# Mutations in a minibinder against acetoacetate decarboxylase

The target was acetoacetate decarboxylase from Actinomycetes.

Target sequence: MSTHLIQGRKVAMPVQIRRAAVASAMFAVPAGTAQQIIDYSGLQVLRPLPGRAICSLAFVRYVDGDLGPYHEFAVAFLVRDPLGGSGPGRNVGVFIHWLPVDQGFTLEAGRSIWGFPKLMAELPLDLDGAVRRCAVRVDGQLVAAVAIRPGLPVPTRGAAPEVVAFSCLDGVTRRVPWSVRPEGVRFRPGGAVVRVGDPAGHPVADELHRLGLHRARALSSTTAAQVRMTFHDAQPLG

Starting binder sequence: SDREKLAKLFEENEKEYASNAEVREKLARALYDHLKKHGGKFFGVPIDEVTFEDVLKAFNELGFEFIYYYFVLFAPD

A model of the two together, with the target as the first chain:
């Protein structure tokens, strides 16, 4: 059992998130562009069809957990897991490209423990309304605004295989085992509206425009009323 | 309905999906044929522009739950 010292406090592994709510949407994006954006990681985007990769936009309200309460927005890509096992689904992970938060403790913890690229942002979000909404601003510049209309209830089919997250911070790519236990899951085809900020206003807004995400049609949207998560220590990939 | 039959076929084979390539091929064929019949899409691309080999490749890379949720549970009918 490892312990990390973050802002003078001990954080024991694994980190537990006991209560959170999530909304997310998945998009098909040009694979070449997605790969160029994440080339710094050394990872390969998943290409379920020639020329297509998968980008996920997600926002989370953390209510109770070892890192305290905070809001988070994620730009992530499905990638191949170079250390994955045999069989379908065992070679796929999620690479966290951009991960703004609004709370300083989790910023330091995320960067120090897992190499997640957390940064401070203005992150108003609403996960209680009929439409789930989040807007992300950095230094007053809108980067993205996402609205997700929940779909129909779906059964939570058994524990999903443990998901693997990847990060790359300061040239070190890390593999992070992660489990997610959602409740109140709703799913639908489509369901997301995305507005991307001025490409000149922030490098990530430019990237989202190049991926075609401004007013893009989502493949699907998922919301979970409650989520518990467990994050294990990171493993450097080389 | 066709979707209900497709979903039942997938559910009946869930335990063998990861370990049995012949099962994955059978299920990939069933989904491909279903989408061809009903004018569906695969990862946003009309199925007429997608090969069976593309679908099978995705089945060999993606887990059962991903395929079931995204393509089977809400398949066109």
């Amino acid at each position: 059992m490892s312990t990390h010292l973050i802002q003078g406090r001990k954080v024991a592994m694994p980190v537990q998130i006991r209560r959170a709510a999530v909304a997310s949407a998945m998009f098909a994006v040009p694979a070449g562009t997605a790969q160029q954006i994440i080339d710094y990681s050394g990872l390969q985007v998943l290409r379920p069809l020639p020329g297509r990769a998968i980008c996920s936009l997600a926002f989370v309200r953390y209510v109770d957990g070892d890192l305290g309460p905070y809001h988070e927005f994620a730009v992530a890509f499905l990638v191949r897991d170079p250390l994955g096992g045999s069989g379908p689904g065992r070679n796929v992970g999620v690479f966290i490209h951009w991960l703004p938060v609004d709370q300083g403790f989790t910023l330091e913890a995320g960067r120090s423990i897992w190499g997640f690229p957390k940064l401070m942002a203005e992150l108003p979000l609403d996960l209680d309304g009929a439409v789930r909404r989040c807007a992300v601003r950095v230094d007053g510049q809108l980067v993205a605004a996402v609205a997700i209309r929940p779909g129909l209830p779906v059964p939570t089919r058994g524990a999903a295989p443990e998901v693997v997250a990847f990060s790359c911070l300061d040239g070190v790519t890390r593999r992070v085992p992660w489990s997610v236990r959602p409740e109140g899951v709703r799913f639908r085809p489509g369901g997301a509206v995305v507005r991307v900020g001025d490409p000149a206003g922030h490098p990530v807004a430019d990237e989202l425009h190049r991926l075609g995400l401004h007013r893009a049609r989502a493949l699907s949207s998922t919301t979970a009323a409650q989520v518990r998560m467990t994050f294990h220590d990171a493993q450097p990939l080389g | 309905s066709d979707r209900e039959k497709l979903a039942k076929l997938f559910e009946e084979n869930e335990k063998e999906y990861a370990s049995n390539a012949e099962v994955r091929e059978k299920l990939a064929r069933a989904l491909y044929d279903h989408l061809k019949k009903h004018g569906g899409k695969f990862f946003g691309v009309p199925i007429d522009e997608v090969t069976f080999e593309d679908v099978l490749k995705a089945f060999n890379e993606l887990g059962f739950e991903f395929i079931y949720y995204y393509f089977v549970l809400f398949a066109p009918d």

All structures were computer models, and all effects on binding were predicted from them rather than measured.

Variant 1. With binder phenylalanine 43 to lysine and tyrosine 70 to isoleucine, predicted binding came out far weaker than for the starting design. Loop residue Phe43 had rested against target Pro48, Leu49 and Ile54, and Tyr70, in helix 4, against target Met26, Phe187 and Ser220. The variant could not be placed reliably. A charge probably suited the first, nonpolar patch poorly, though either mutation could have been responsible.

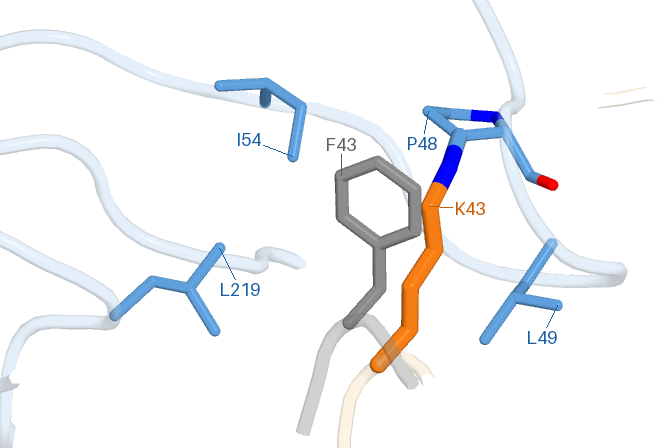
Binder phenylalanine 43 to lysine (old side chain gray, new orange) is shown with target Pro48, Leu49 and Ile54 (blue). Each close-up shows one of several predicted models, with close polar atoms joined by dashes; the text counts only contacts that most of the models share.

Variant 2. Binder alanine 18 to tyrosine, asparagine 60 to isoleucine and glutamate 61 to tryptophan amounted to a large downgrade in predicted binding. In helix 3, Trp61 lay against target Leu46 and Arg80, replacing a salt bridge to Arg80. That loss may have outweighed Tyr18's closer contact with target Pro88 and Ile60's new backbone hydrogen bond to target Gly89.

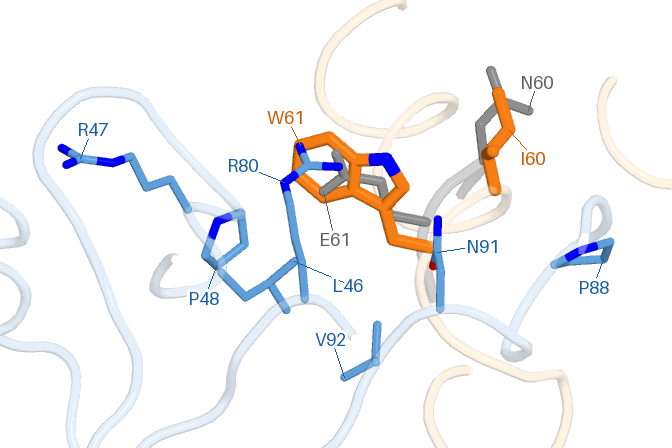
Binder glutamate 61 to tryptophan and asparagine 60 to isoleucine are shown with target Leu46, Arg80 and Pro88.

Variant 3. Under binder glutamate 61 to phenylalanine and leucine 73 to phenylalanine, interaction was predicted to be disfavoured. Phe61 met target Arg80 and Asn91, and Phe73 improved on leucine's marginal contact with target Val154. The added packing apparently did not make up for the missing salt bridge.

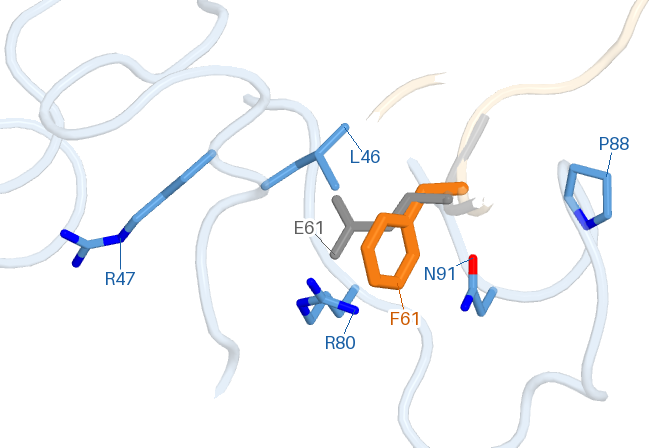
Binder glutamate 61 to phenylalanine is shown with target Arg80 and Asn91.

Variant 4. With binder arginine 24 to tryptophan and phenylalanine 42 to leucine, modelled binding came out far weaker than for the running best. Trp24, in helix 2, kept contact with target Pro88 and added Gly87, while Leu42 still met target Leu49. The backbone hydrogen bond to target Gly89 moved from binder Glu61 to Asn60. These small changes did not explain the loss.

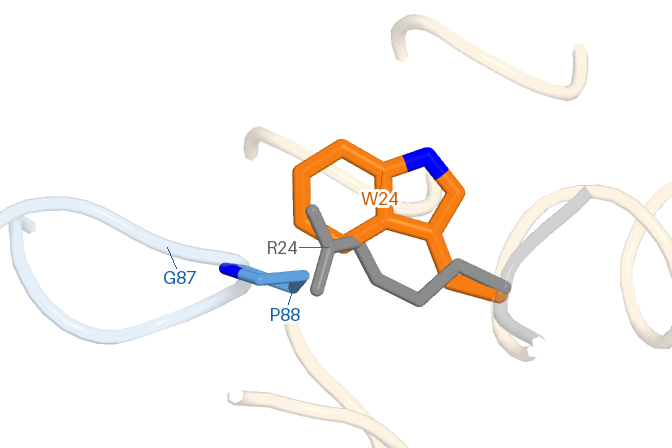
Binder arginine 24 to tryptophan is shown with target Gly87 and Pro88.

Variant 5. Binder glutamate 61 to proline and leucine 73 to phenylalanine were a large downgrade in computed binding, and no dependable complex emerged. Variant 3 also carried Phe73 and suffered less, which pointed to the proline. Unable to pair with target Arg80 and lacking an amide hydrogen, it may also have distorted helix 3.

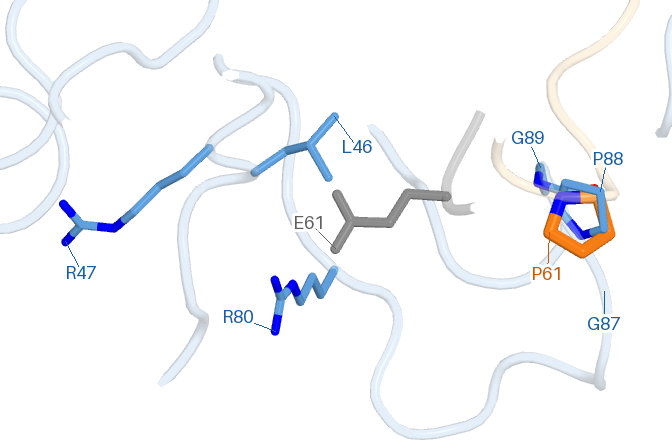
Binder glutamate 61 to proline is overlaid on the earlier design's pose, with target Arg80 and Gly89.

Variant 6. Under binder arginine 24 to glutamate, leucine 62 to threonine and phenylalanine 74 to leucine, predicted interaction was strongly disfavoured. Glu24 left target Pro88, although Thr62 settled against target Leu46. Leu74 kept target Phe187 and Pro189 but exchanged Val154 for Arg188. Hydrogen bonds to the target backbone at Gly89 and Pro155 also disappeared, suggesting widespread loosening.

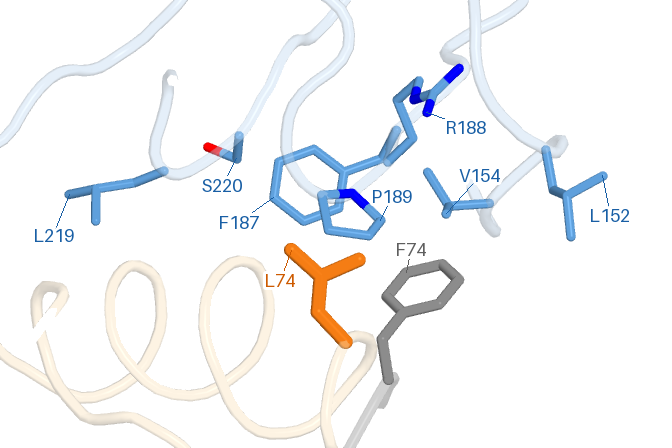
Binder phenylalanine 74 to leucine is shown with target Val154, Phe187 and Pro189.

Variant 7. With binder glutamate 61 to phenylalanine, glutamate 65 to leucine and tyrosine 69 to serine, predicted binding came out far weaker. Tyr69, in helix 4, had lain against target Val154 and Arg157 and hydrogen-bonded to the Pro155 backbone. Serine, presumably too short, only grazed target Phe187. Leu65 found no stable partner, and the salt bridge to target Arg80 was lost.

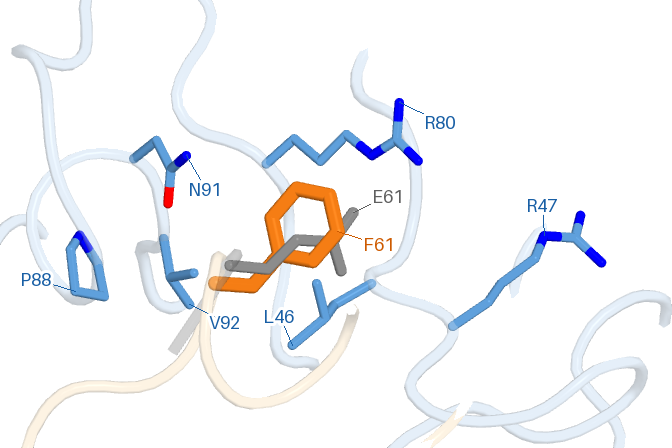
Binder glutamate 61 to phenylalanine is shown with target Leu46 and Arg80.

Variant 8. Binder alanine 18 to methionine, arginine 24 to leucine and tyrosine 69 to asparagine represented a large downgrade in expected binding. Met18 and Leu24 both met target Pro88, and Met18 also reached target Arg90. Asn69 touched target Phe187 but gave up tyrosine's packing partners and hydrogen bond, a plausible source of the loss.

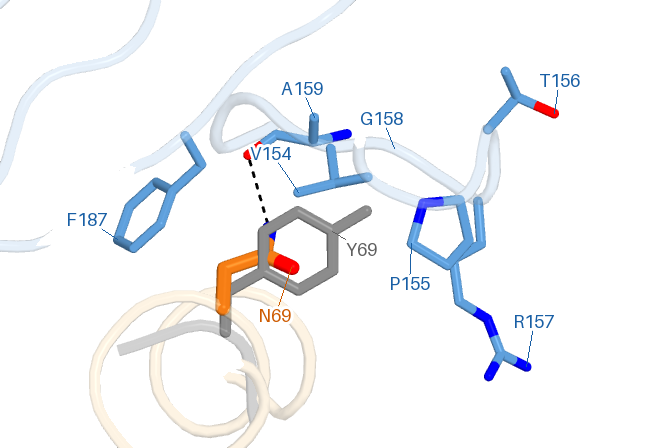
Binder tyrosine 69 to asparagine is shown with target Val154, Pro155, Arg157 and Phe187.

Variant 9. Under binder arginine 24 to glutamate and leucine 62 to alanine, modelled interaction was strongly disfavoured, and the binder's position was uncertain. Arg24 had leaned on target Pro88, while Leu62 had brushed target Leu46, Pro88, Gly89 and Val92. Shortening both may have removed support around that target loop.

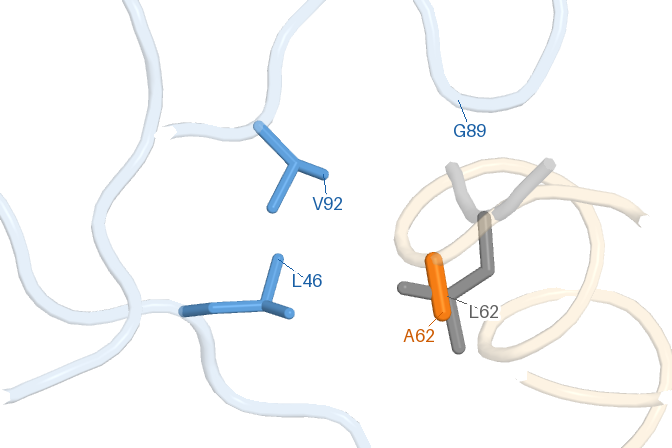
Binder leucine 62 to alanine is shown with target Leu46, Gly89 and Val92.

Variant 10. With binder phenylalanine 43 to lysine and glutamate 61 to histidine, predicted binding came out far weaker. No reliable arrangement was found. Lysine probably mismatched the nonpolar patch around target Leu49, and a mostly neutral histidine could not replace the charge facing target Arg80.

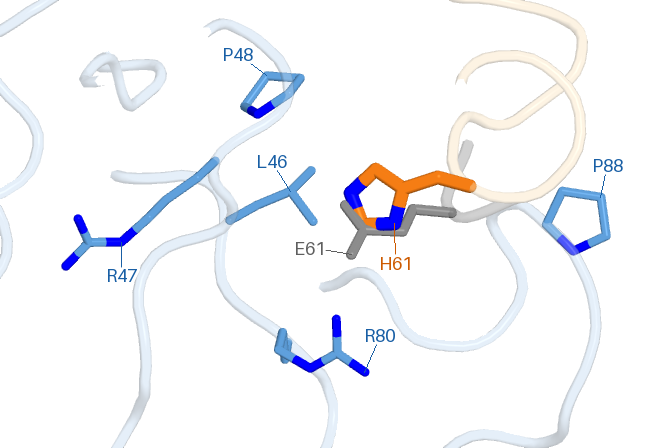
Binder glutamate 61 to histidine is shown with target Arg47 and Arg80.

Variant 11. Binder glycine 63 to serine and tyrosine 70 to phenylalanine were an upgrade to predicted binding, and this variant replaced the starting design as the running best. Phe70 kept target Met26, Phe187 and Ser220 and added Leu219, while binder Tyr69 gained target Phe187. Ser63, like glycine, only skimmed target Pro88 and Gly89. Removing the hydroxyl may have seated the ring better, or serine may have stiffened its loop.

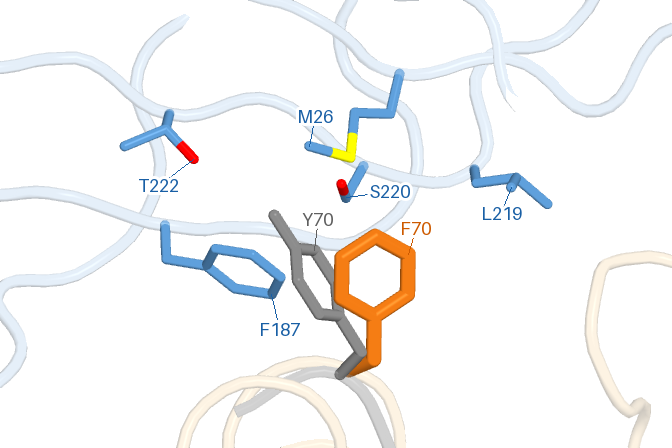
Binder tyrosine 70 to phenylalanine is shown with target Met26, Phe187, Leu219 and Ser220.

Variant 12. Under binder phenylalanine 43 to tyrosine, aspartate 54 to tyrosine and phenylalanine 66 to methionine, predicted interaction was disfavoured relative to the new running best. Tyr43 retained its partners, and Tyr54 added target Pro50 to Leu49, but Met66, in helix 4, lost target Met26. That gap, or a hydroxyl in the nonpolar surroundings of position 43, may have caused the decline.

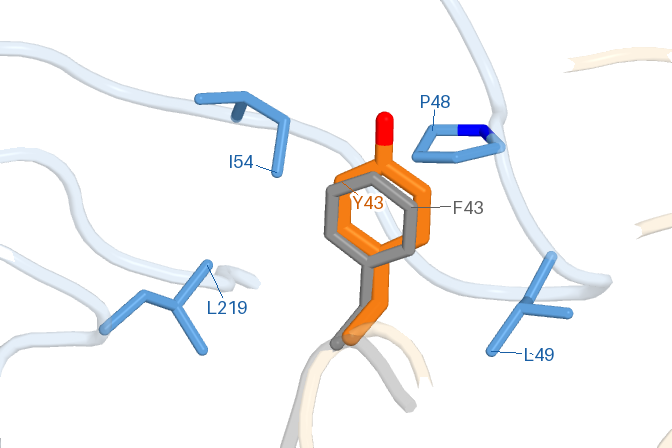
Binder phenylalanine 43 to tyrosine is shown with target Pro48, Leu49 and Ile54.

Variant 13. With binder alanine 7 to valine, glutamate 65 to methionine and phenylalanine 70 to glutamine, predicted binding came out stronger than for the running best, and all three mutations were carried forward. Met65 lay along target Arg157, where glutamate had made no lasting contact. Gln70 traded the ring's packing for a hydrogen bond to target Ser220, and Val7 stayed off the interface. Either new contact could have helped, but no mutation was tested alone.

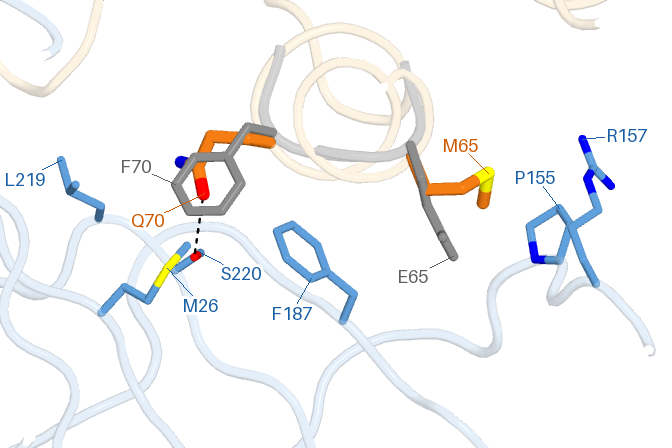
Binder phenylalanine 70 to glutamine and glutamate 65 to methionine are shown with target Arg157 and Ser220.

Variant 14. Binder phenylalanine 42 to leucine and phenylalanine 43 to tyrosine amounted to a downgrade in computed binding against that running best. Leu42 scarcely reached target Leu49, whereas Tyr43 kept target Pro48, Leu49 and Ile54. Thinner coverage of Leu49 or the cost of burying a hydroxyl could have accounted for this.

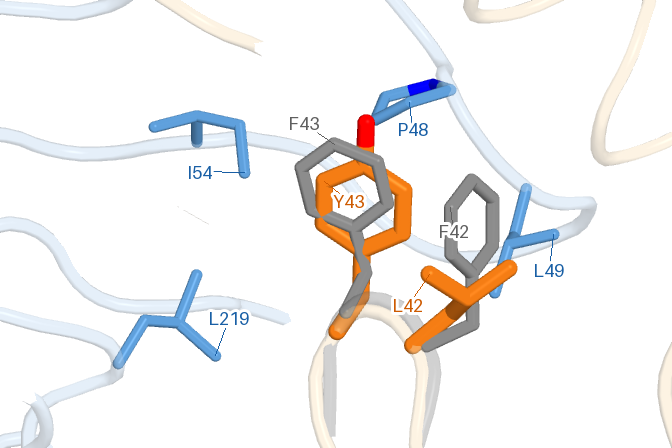
Binder phenylalanine 43 to tyrosine and phenylalanine 42 to leucine are shown with target Pro48, Leu49 and Ile54.

Variant 15. Under binder tyrosine 68 to asparagine and phenylalanine 74 to aspartate, interaction was expected to be disfavoured. Loop residue Phe74 had spanned target Leu152, Val154, Phe187 and Pro189, of which Asp74 kept only Pro189. Binder Leu73 also lost target Val154, although Phe66 gained target Leu78. A short, charged side chain on this hydrophobic surface probably mattered more than losing Tyr68's faint contact with target Pro155.

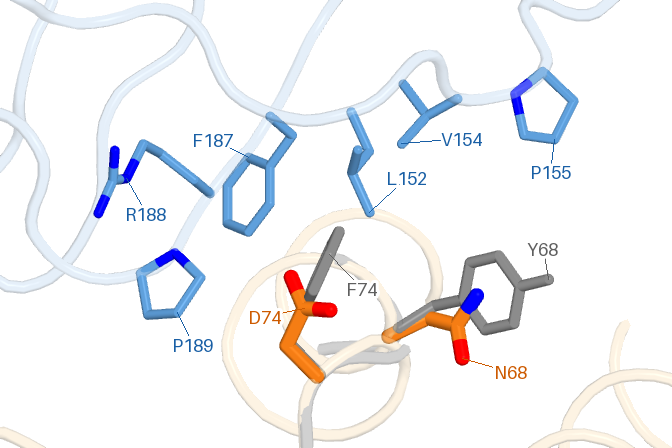
Binder phenylalanine 74 to aspartate and tyrosine 68 to asparagine are shown with target Val154, Pro155, Phe187 and Pro189.

Variant 16. With binder phenylalanine 43 to arginine and tyrosine 69 to glutamine, modelled binding came out far weaker, and no trustworthy placement was obtained. Removing the rings that faced target Leu49 and Val154 probably weakened two separate hydrophobic anchors at once.

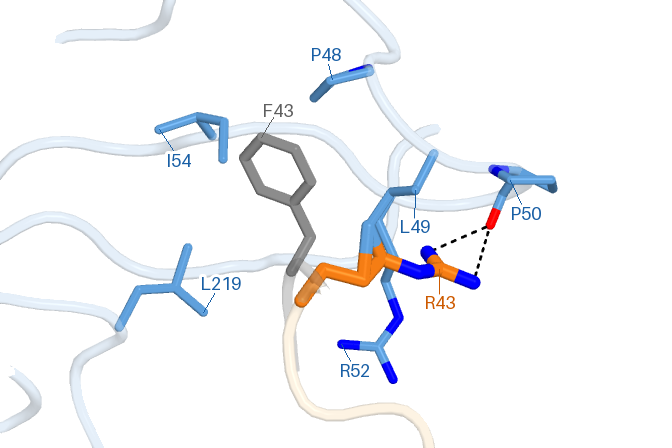
Binder phenylalanine 43 to arginine is shown with target Leu49, Arg52 and Ile54.

Variant 17. Binder phenylalanine 43 to isoleucine, valine 45 to aspartate and phenylalanine 59 to isoleucine were a large downgrade in predicted binding. Ile43 no longer reached target Ile54, Asp45 left target Leu49 for a salt bridge with Arg52, and position 59 still only grazed target Pro88. Salt bridges from binder Glu14 to target Arg157 and binder Glu61 to target Arg80 also broke, so the new ion pair seemingly could not compensate.

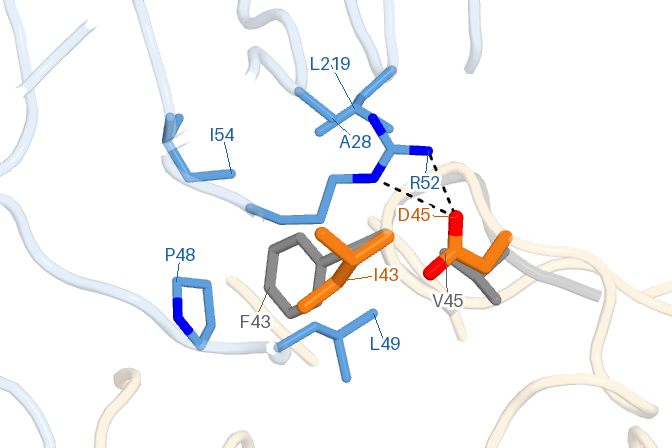
Binder phenylalanine 43 to isoleucine and valine 45 to aspartate are shown with target Leu49, Arg52 and Ile54.

Variant 13 was the best overall, with a confidently modelled interface and far better predicted binding than the start. It carried alanine 7 to valine, glycine 63 to serine, glutamate 65 to methionine and, by way of phenylalanine, tyrosine 70 to glutamine.

Final binder sequence: SDREKLVKLFEENEKEYASNAEVREKLARALYDHLKKHGGKFFGVPIDEVTFEDVLKAFNELSFMFIYYQFVLFAPD

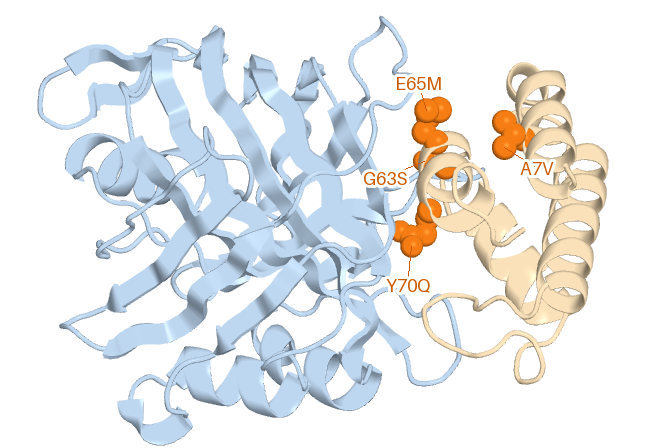
The final complex is shown with the target pale blue, the binder pale orange and side chains differing from the start as orange spheres.

The predictions, all from combined mutations, favoured aromatic binder residues on the target's hydrophobic patches: Phe42 and Phe43 around target Leu49, Phe66 on target Met26, and Tyr69 and Phe74 around target Val154 and Phe187. They also favoured keeping an acidic Glu61 opposite target Arg80 and the long Arg24 against target Pro88. Binder position 70 accepted either a ring or a glutamine bonded to target Ser220, the latter alongside a flexible, nonpolar Met65 on target Arg157. The predictions argued against charges at binder positions 43, 45 and 74, smaller polar residues at 69, proline at 61, and trading the Glu61 salt bridge for bulk.